# Nanobody mutations at the interface with a DUF5678 domain-containing protein

The target is a DUF5678 domain-containing protein from Anaerolineae.

Target sequence: MDEIPDSPPSTDLSPYLNRWIAIVRGRVVGVGLTAEQAERAAKRVRPKEKASVAFVDGAGKVVEKGQ

Starting nanobody (VHH), numbered sequentially along the chain: QVQLVESGGGSVQAGGSLRLSCAASGNFGYLFSFGWFRQAPGKEREGVAALKRIEGDTYYADSVKGRFTVSLDNAKNTVYLQMNSLKPEDTALYYCAAVRKLLPDPPLDPKEYDYWGQGTQVTVSA

Computed backbone of the complex, before any changes:
């Protein structure tokens, strides 16, 4: 029996410390040093979808949200 | 460490309303999904409503859509479940749950949640 795809995995934020992230449907699709940069990165990948933007601090907390 | 404490349960007549609260202690900033789950005697725990903190999106089981509303008060570190038009079938022990991960849609699977409250009883009489 070959590999059977599972449900989409959950995402932890430890790779994104001290960065703005842009999220679409539970996935990080953009990263940047500013909210605008993260949002633009996400727009290049998912141009027709609205991303939620947030800042991840050095401890891995989300402490700010963009638009 | 996160602790979740539910309150607001009780007994009401069918057609009535209750508002459940879930106060989260500890670092709220690590919690990215919040869910309300319920378990009736002899049944499996089921997802009722959920909210993604960053995205702001809300999700509901079909059996409660239009009657229940989940919401979040960041200033109070508290998640609410407003339950309107209650039915005897809504009788259950209601649990608040939270998780430190971004979940796929819909975030209504109890296996995805790591932090759980002790539950608050809701009893709806005919």
């Amino acid at each position: 029996m070959d590999e059977i795809p599972d449900s989409p995995p959950s995402t932890d934020l430890s790779p994104y410390l001290n960065r703005w992230i842009a999220i679409v449907r539970g996935r990080v699709v953009g990263v940047g040093l500013t909210a605008e940069q993260a949002e633009r990165a996400a727009k290049r990948v998912r141009p027709k979808e609205k991303a939620s933007v947030a800042f991840v601090d050095g401890a891995g907390k989300v402490v700010e949200k963009g638009q | 460490q996160v602790q979740l404490v539910e309150s607001g349960g009780g007994s009401v007549q069918a057609g009535g309303s209750l508002r459940l609260s879930c106060a989260a202690s500890g670092n709220f900033g690590y919690l990215f999904s919040f869910g309300w789950f319920r378990q009736a005697p002899g049944k499996e725990r089921e997802g009722v409503a959920a909210l993604k903190r960053i995205e702001g999106d809300t999700y509901y089981a079909d059996s409660v859509k239009g009657r229940f509303t989940v919401s979040l008060d960041n200033a109070k570190n508290t998640v609410y479940l407003q339950m309107n038009s209650l039915k005897p079938e809504d009788t259950a022990l209601y649990y608040c749950a939270a998780v430190r991960k971004l979940l796929p849609d819909p975030p209504l699977d109890p296996k995805e949640y790591d932090y759980w409250g002790q539950g608050t009883q809701v009893t709806v009489s005919a």

All structures and binding outcomes described here are computational predictions, not measurements.

## The CDR3 loop

In trial 1, the binder mutation Lys111→Arg leaves predicted affinity about level with the starting design. Neither side chain makes steady contact with the target, and the positive charge is conserved. The starting design remains the current lead.

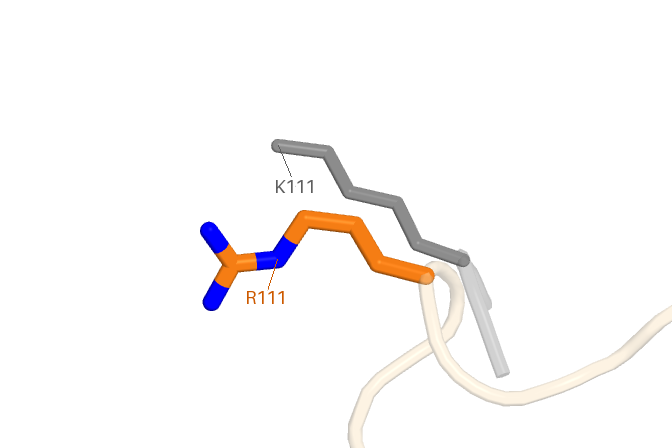
Binder mutation Lys111→Arg, with the old side chain in gray and the new one in orange; target residues, blue in the close-ups, are too distant to appear here. Dashes in these pictures mark polar contacts in a single prediction; the text follows the consensus of the predictions, so the two can differ.

In trial 2, Leu103→Gly is predicted to hinder binding. Leucine only grazes target Ser10 and Gly26, yet with glycine the binder cannot be placed confidently. Glycine removes the side chain and frees the backbone, so leucine may matter more for the shape of CDR3 than for direct contact. The mutation is dropped.

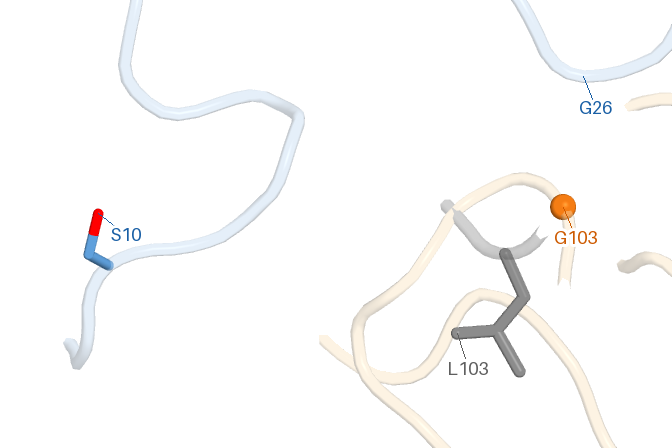
Binder mutation Leu103→Gly beside target Ser10 and Gly26.

Under Ser33→Ala and Lys101→Arg, in trial 3, predicted affinity moves upward. Position 33, in CDR1, has no steady target contact in either form. Lys101 rests against target Ser10, whereas arginine also hydrogen-bonds to that serine and reaches target Thr11. Its broad guanidinium group plausibly suits these small polar residues, although the mutations are not tested separately. Binder Tyr30 loses its hydrogen bond to the backbone of target Ala59. Both mutations enter the current lead.

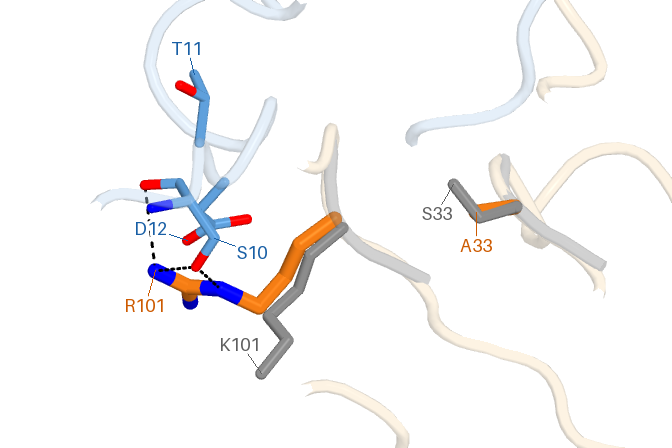
Binder mutations Lys101→Arg and Ser33→Ala, with target Ser10, Thr11 and Asp12.

## CDR1, CDR2 and their coupling to CDR3

In trial 4, the variant with Lys52→Arg and Asp114→Ser is predicted to associate less readily than the current lead. Position 52, in CDR2, only brushes target Arg25 and Gly26 with either side chain, and position 114 has no steady contact. The changes appear elsewhere. Binder Tyr30 regains its bond to target Ala59, but binder Arg101 loses its bond to target Ser10 and its packing on Thr11. The backbone-to-backbone bond between binder Leu102 and target Thr11 also disappears. Neither mutation is kept.

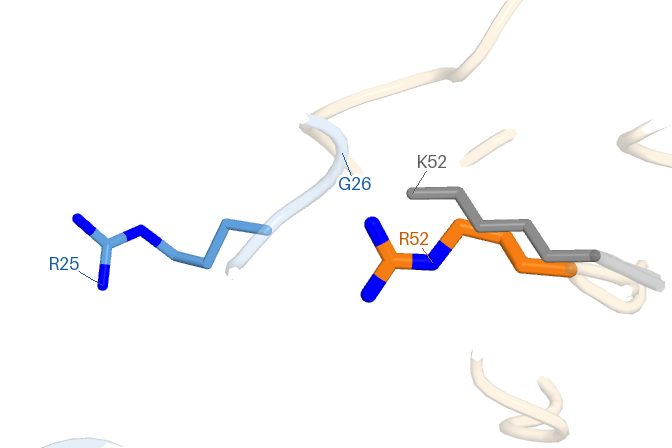
Binder mutation Lys52→Arg near target Arg25 and Gly26.

For the Gly29→Ala and Asp105→Thr variant of trial 5, the predicted strength of binding shrinks sharply. In the current lead, Gly29 of CDR1 forms a backbone-to-backbone hydrogen bond with target Val62, and Asp105 of CDR3 lightly touches target Arg25. The variant has no reliable pose. An added methyl group could disturb the close backbone approach, or removing the acid could cost a favorable charge near the arginine. The trial cannot separate these explanations, and both mutations are discarded.

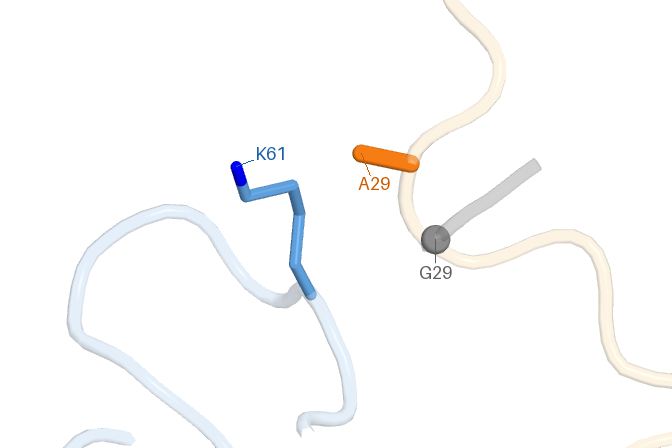
Binder mutation Gly29→Ala near target Lys61, with the variant laid onto the earlier design's pose.

In trial 6, Lys52→Arg alone gives a loss of predicted affinity. Its own contact with target Arg25 and Gly26 stays marginal, but the binder shifts. Binder Tyr30 and Glu55 gain hydrogen bonds to the backbones of target Ala59 and Gly26, respectively. Meanwhile, binder Arg101 leaves target Ser10, and the backbone pairing of binder Leu102 with target Thr11 breaks. As in trial 4, new bonds elsewhere apparently fail to compensate for a loosened CDR3. The current lead stands.

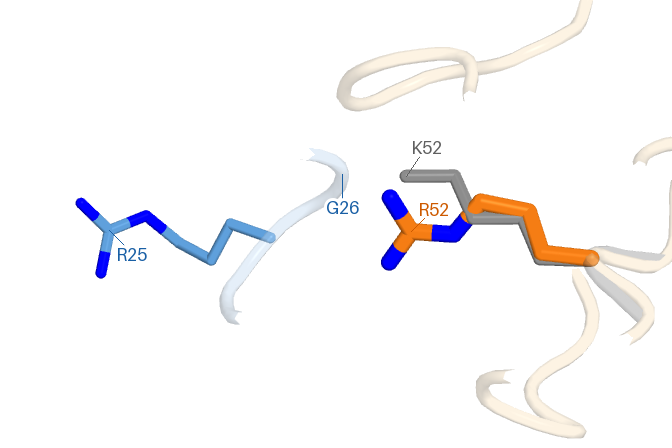
Binder mutation Lys52→Arg near target Arg25 and Gly26, with the old binder laid onto the new pose.

In trial 7, Phe32→Ile with Ile54→Leu is expected to hinder binding. Phe32, in CDR1, spans target Leu13 and Val62, while the smaller isoleucine reaches only Leu13. In CDR2, Leu54 keeps the original packing on target Ile23 and Val62 and adds target Ala54. Binder Arg53 also gains a bond to the backbone of target Val62. Losing the aromatic ring's coverage of this hydrophobic patch is a plausible cause of the decline, though it is not isolated. Neither mutation is retained.

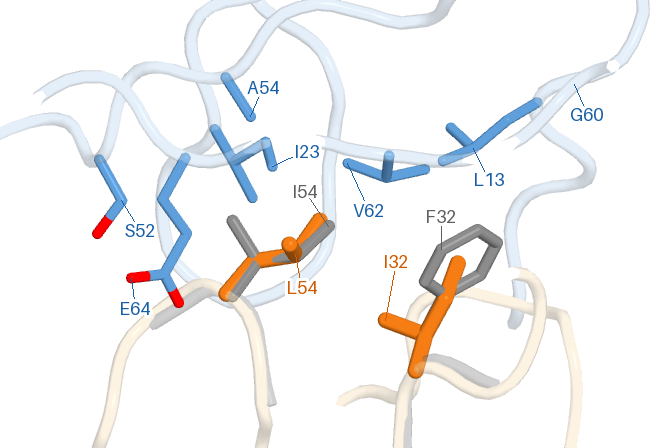
Binder mutations Ile54→Leu and Phe32→Ile, with target residues including Leu13, Ile23, Ala54 and Val62.

## CDR3 along the target's N-terminal loop

Under Leu102→Asp and Leu103→Ser, in trial 8, predicted affinity moves steeply downward. Leu102 pairs its backbone with target Thr11 and packs against Thr11, Leu13, Ile23 and Gly26, while Leu103 lies at the edge of the contact. With both replaced, no credible pose emerges. Burying a carboxylate among largely nonpolar groups is costly, and serine may also weaken whatever support Leu103 gives the loop. Both leucines stay.

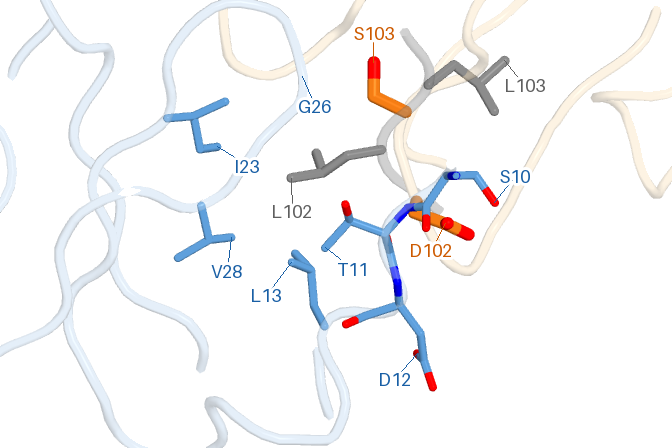
Binder mutations Leu102→Asp and Leu103→Ser near target Thr11, Leu13, Ile23 and Gly26, with the variant laid onto the earlier design's pose.

In trial 9, the variant with Arg101→Thr and Glu112→Ser is predicted to associate far less readily than the current lead. Arg101 bonds to target Ser10 and lies against Ser10 and Thr11, and Glu112 skims Ser10. The variant's placement is uncertain. Both replacements are shorter and uncharged, and may lack the reach to engage this loop. They are not carried forward.

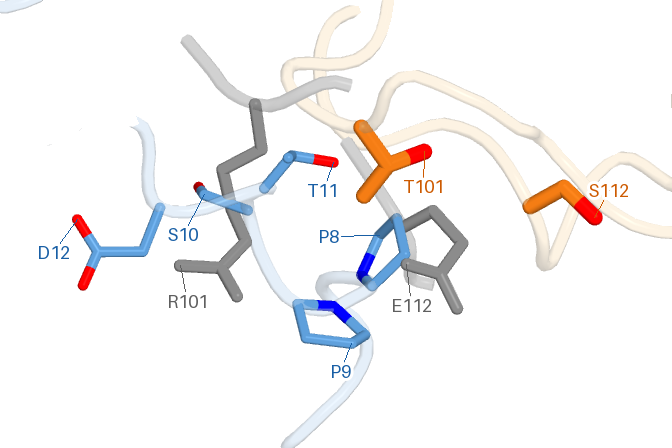
Binder mutations Arg101→Thr and Glu112→Ser beside the target segment from Pro8 to Asp12.

For the Asp109→Pro and Asp114→Ser variant of trial 10, the predicted strength of binding grows. Neither aspartate contacts the target steadily, nor does the new proline, and Ser114 only grazes target Pro8. The pose shifts, however. Binder Tyr30 recovers its bond to target Ala59, and binder Arg53 packs on target Val62 and bonds to its backbone. Binder Arg101 gives up target Ser10 and Thr11 and lies on Pro9 instead, so its hydrogen bond is dispensable in this pose. Proline may stiffen CDR3, and removing the acids may ease the approach to the target's acidic N-terminal region. Both mutations join the current lead.

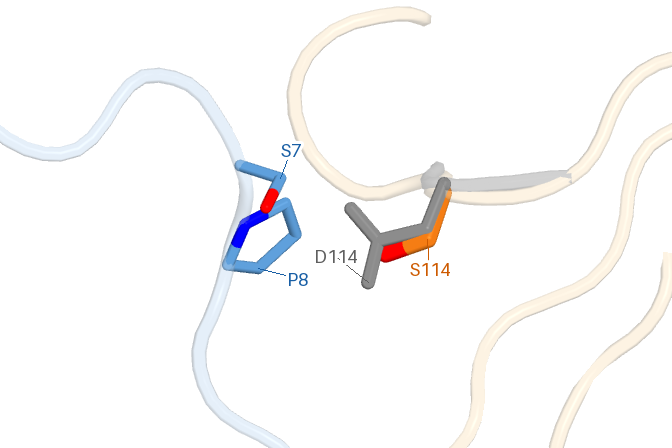
Binder mutation Asp114→Ser near target Ser7 and Pro8, with the old binder laid onto the new pose.

In trial 11, Leu102→Val with Leu103→Met gives a large loss of predicted affinity. In the current lead, Leu102 bonds through its backbone to target Thr11 and packs on Thr11, Ile23 and Gly26, while Leu103 brushes target Arg25 and Gly26. The variant cannot be positioned with confidence. Both replacements are hydrophobic, which suggests that shape matters too; valine is shorter and branches next to the backbone. The pair is rejected.

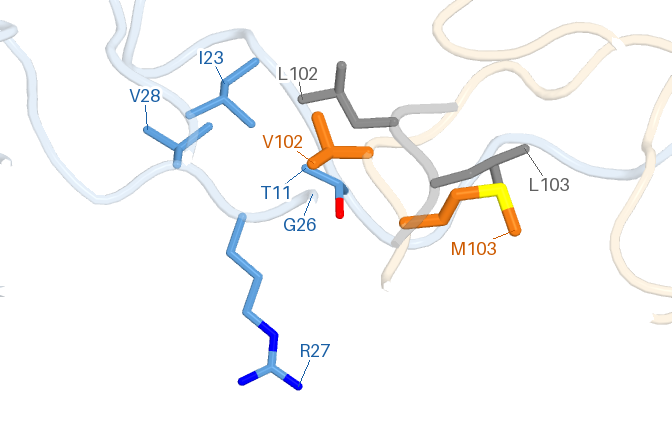
Binder mutations Leu102→Val and Leu103→Met, with target Thr11, Ile23, Gly26, Arg27 and Val28.

In trial 12, Arg101→Glu with Leu103→Pro is predicted to hinder binding severely. Glutamate lies on target Ser10 where arginine lay on Pro9, and proline loses leucine's faint contact with target Arg25 and Gly26. Binder Arg53 also stops packing on target Val62. The charge reversal may be unfavorable near target Asp12, and proline may distort the backbone next to binder Leu102. The current lead is unchanged.

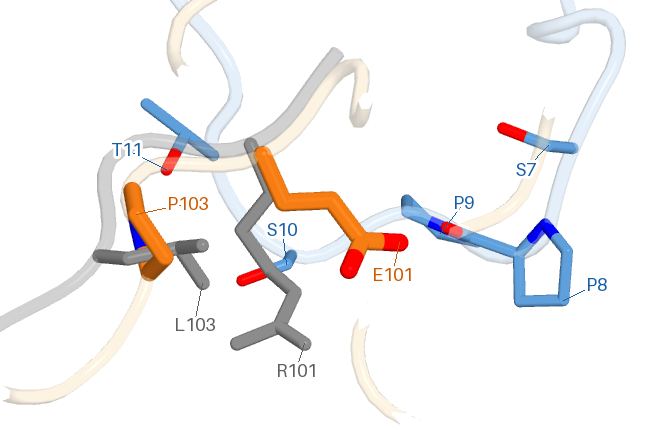
Binder mutations Arg101→Glu and Leu103→Pro beside the target segment from Ser7 to Thr11.

## CDR2 and the central residues of CDR3

Under Glu55→Asp and Arg101→Asn, in trial 13, predicted affinity moves far downward. Binder Glu55 rests on target Ser52 and binder Arg101 on target Pro9, but the variant yields no dependable pose. Both side chains become shorter, and position 101 loses its charge, so either could fall short of its partner. Neither mutation is adopted.

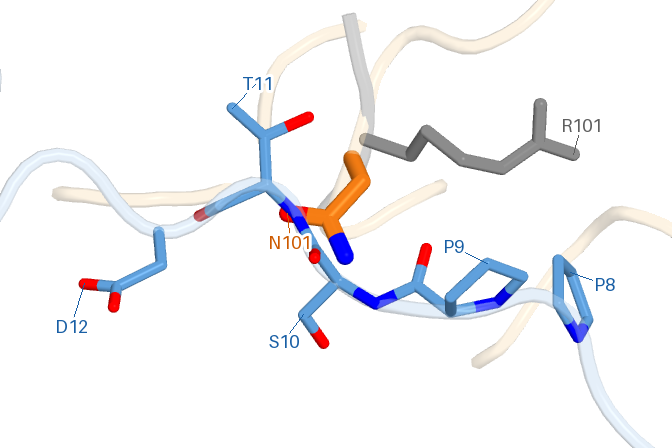
Binder mutation Arg101→Asn beside target Pro8 to Asp12, with the variant laid onto the earlier design's pose.

In trial 14, the variant with Glu55→Leu and Leu102→Phe is expected to associate much less readily than the current lead. Again the binder cannot be placed reliably. A rigid ring may fit poorly where Leu102 sits among target Thr11, Ile23 and Gly26, while leucine at position 55 puts a nonpolar group where glutamate met target Ser52. Both mutations are set aside.

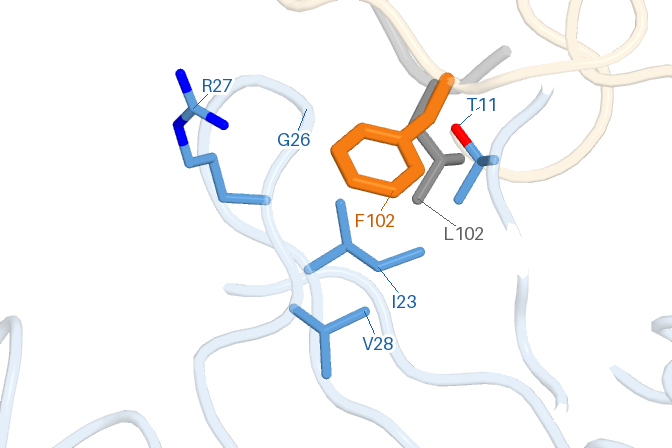
Binder mutation Leu102→Phe near target Thr11, Ile23 and Gly26, with the variant laid onto the earlier design's pose.

For the Lys52→Arg variant of trial 15, the predicted strength of binding grows. Neither residue now contacts the target steadily. Binder Asn27 gains packing on target Lys61, and binder Glu55 leaves target Ser52, changes that do not clearly explain the gain. The same mutation was unfavorable in trial 6, but here, alongside Pro109 and Ser114, it costs no CDR3 contacts. Its effect therefore seems to depend on the surrounding sequence and pose. Arg52 enters the current lead.

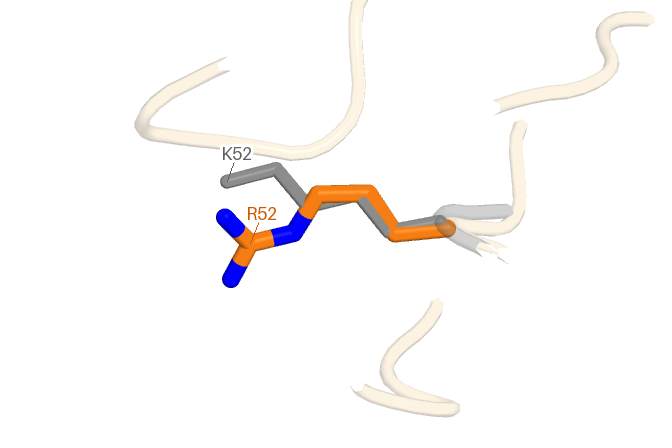
Binder mutation Lys52→Arg, with no target residue near enough to be drawn.

In trial 16, Arg100→Lys with Leu102→Ile gives a large loss of predicted affinity. Lys100 preserves arginine's packing on target Ser10 and its backbone pairing with Thr11. Ile102 likewise preserves leucine's bond to target Thr11 and its packing on Thr11, Ile23 and Gly26. Farther away, binder Asn27 loses target Lys61 and binder Pro104 loses target Arg25. These peripheral changes hint at altered seating but hardly explain so large a drop. Both mutations are dropped.

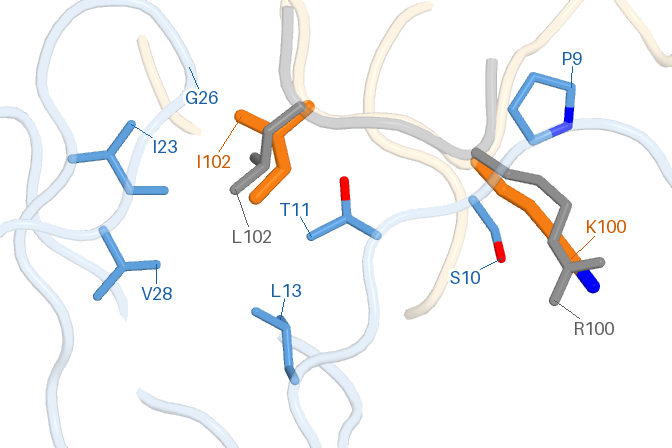
Binder mutations Leu102→Ile and Arg100→Lys, with target residues including Ser10, Thr11, Ile23 and Gly26.

In trial 17, Arg101→Tyr with Leu102→Met is predicted to hinder binding. Tyrosine lies on target Pro9 and Ser10, as arginine does in the current lead. Methionine keeps leucine's contacts and extends to target Leu13 and Val28, while binder Phe32 gains target Thr11. The broader packing does not account for the decline, which might reflect the lost positive charge or methionine's greater flexibility. Neither mutation is kept.

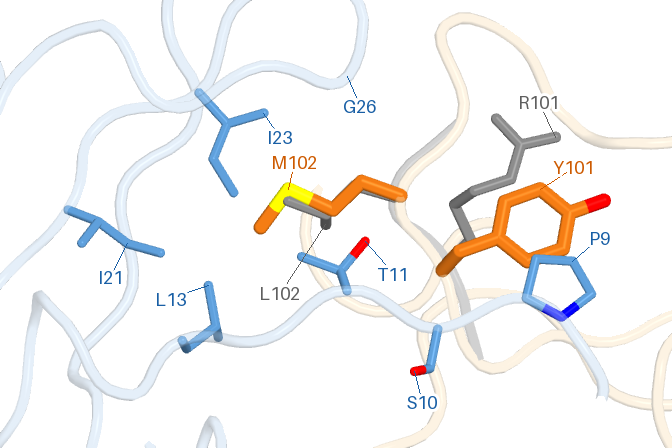
Binder mutations Leu102→Met and Arg101→Tyr, with target residues including Pro9, Ser10, Thr11, Leu13 and Ile23.

## The complete interface

The best design overall comes from trial 15 and carries Ser33→Ala, Lys52→Arg, Lys101→Arg, Asp109→Pro and Asp114→Ser. It is predicted to bind far better than the starting nanobody, although confidence in its modelled interface is only moderate.

Final sequence: QVQLVESGGGSVQAGGSLRLSCAASGNFGYLFAFGWFRQAPGKEREGVAALRRIEGDTYYADSVKGRFTVSLDNAKNTVYLQMNSLKPEDTALYYCAAVRRLLPDPPLPPKEYSYWGQGTQVTVSA

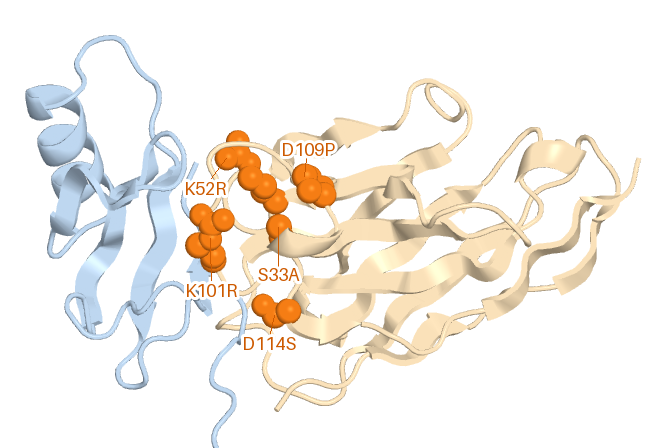
The final complex, with the target in pale blue, the binder in pale orange and side chains that differ from the start as orange spheres.

## What the target wants from a binder

The predictions favor a binder that grips both the target's Pro9–Thr11 loop and the region around its Val62. In CDR3, they favor Arg100, whose backbone pairs with target Thr11, a long, positive Arg101 over target Pro9 and Ser10, and Leu102 against target Thr11, Ile23 and Gly26. Leu103 is worth keeping despite its slight contact, and neighboring Pro104 packs on target Arg25.

In CDR1, the favored design uses Gly29 for backbone pairing with target Val62, Tyr30 along target Ala59 to Lys61, and aromatic Phe32 across target Leu13 and Val62. In CDR2, hydrophobic Ile54 covers target Ile23, Ala54 and Val62, while Arg53 hydrogen-bonds to target Val62 and Lys65. Positions with little direct contact also appear to matter, as the gains with Pro109 and Ser114 together, and then Arg52, suggest.

The predictions argue against short or acidic residues at binder position 101 and against replacing either CDR3 leucine, even with another hydrophobic residue. Most of that evidence comes from paired mutations, so individual blame is uncertain. Extra contacts alone do not ensure a better predicted outcome, and a mutation disfavored in one pose may be favored in another.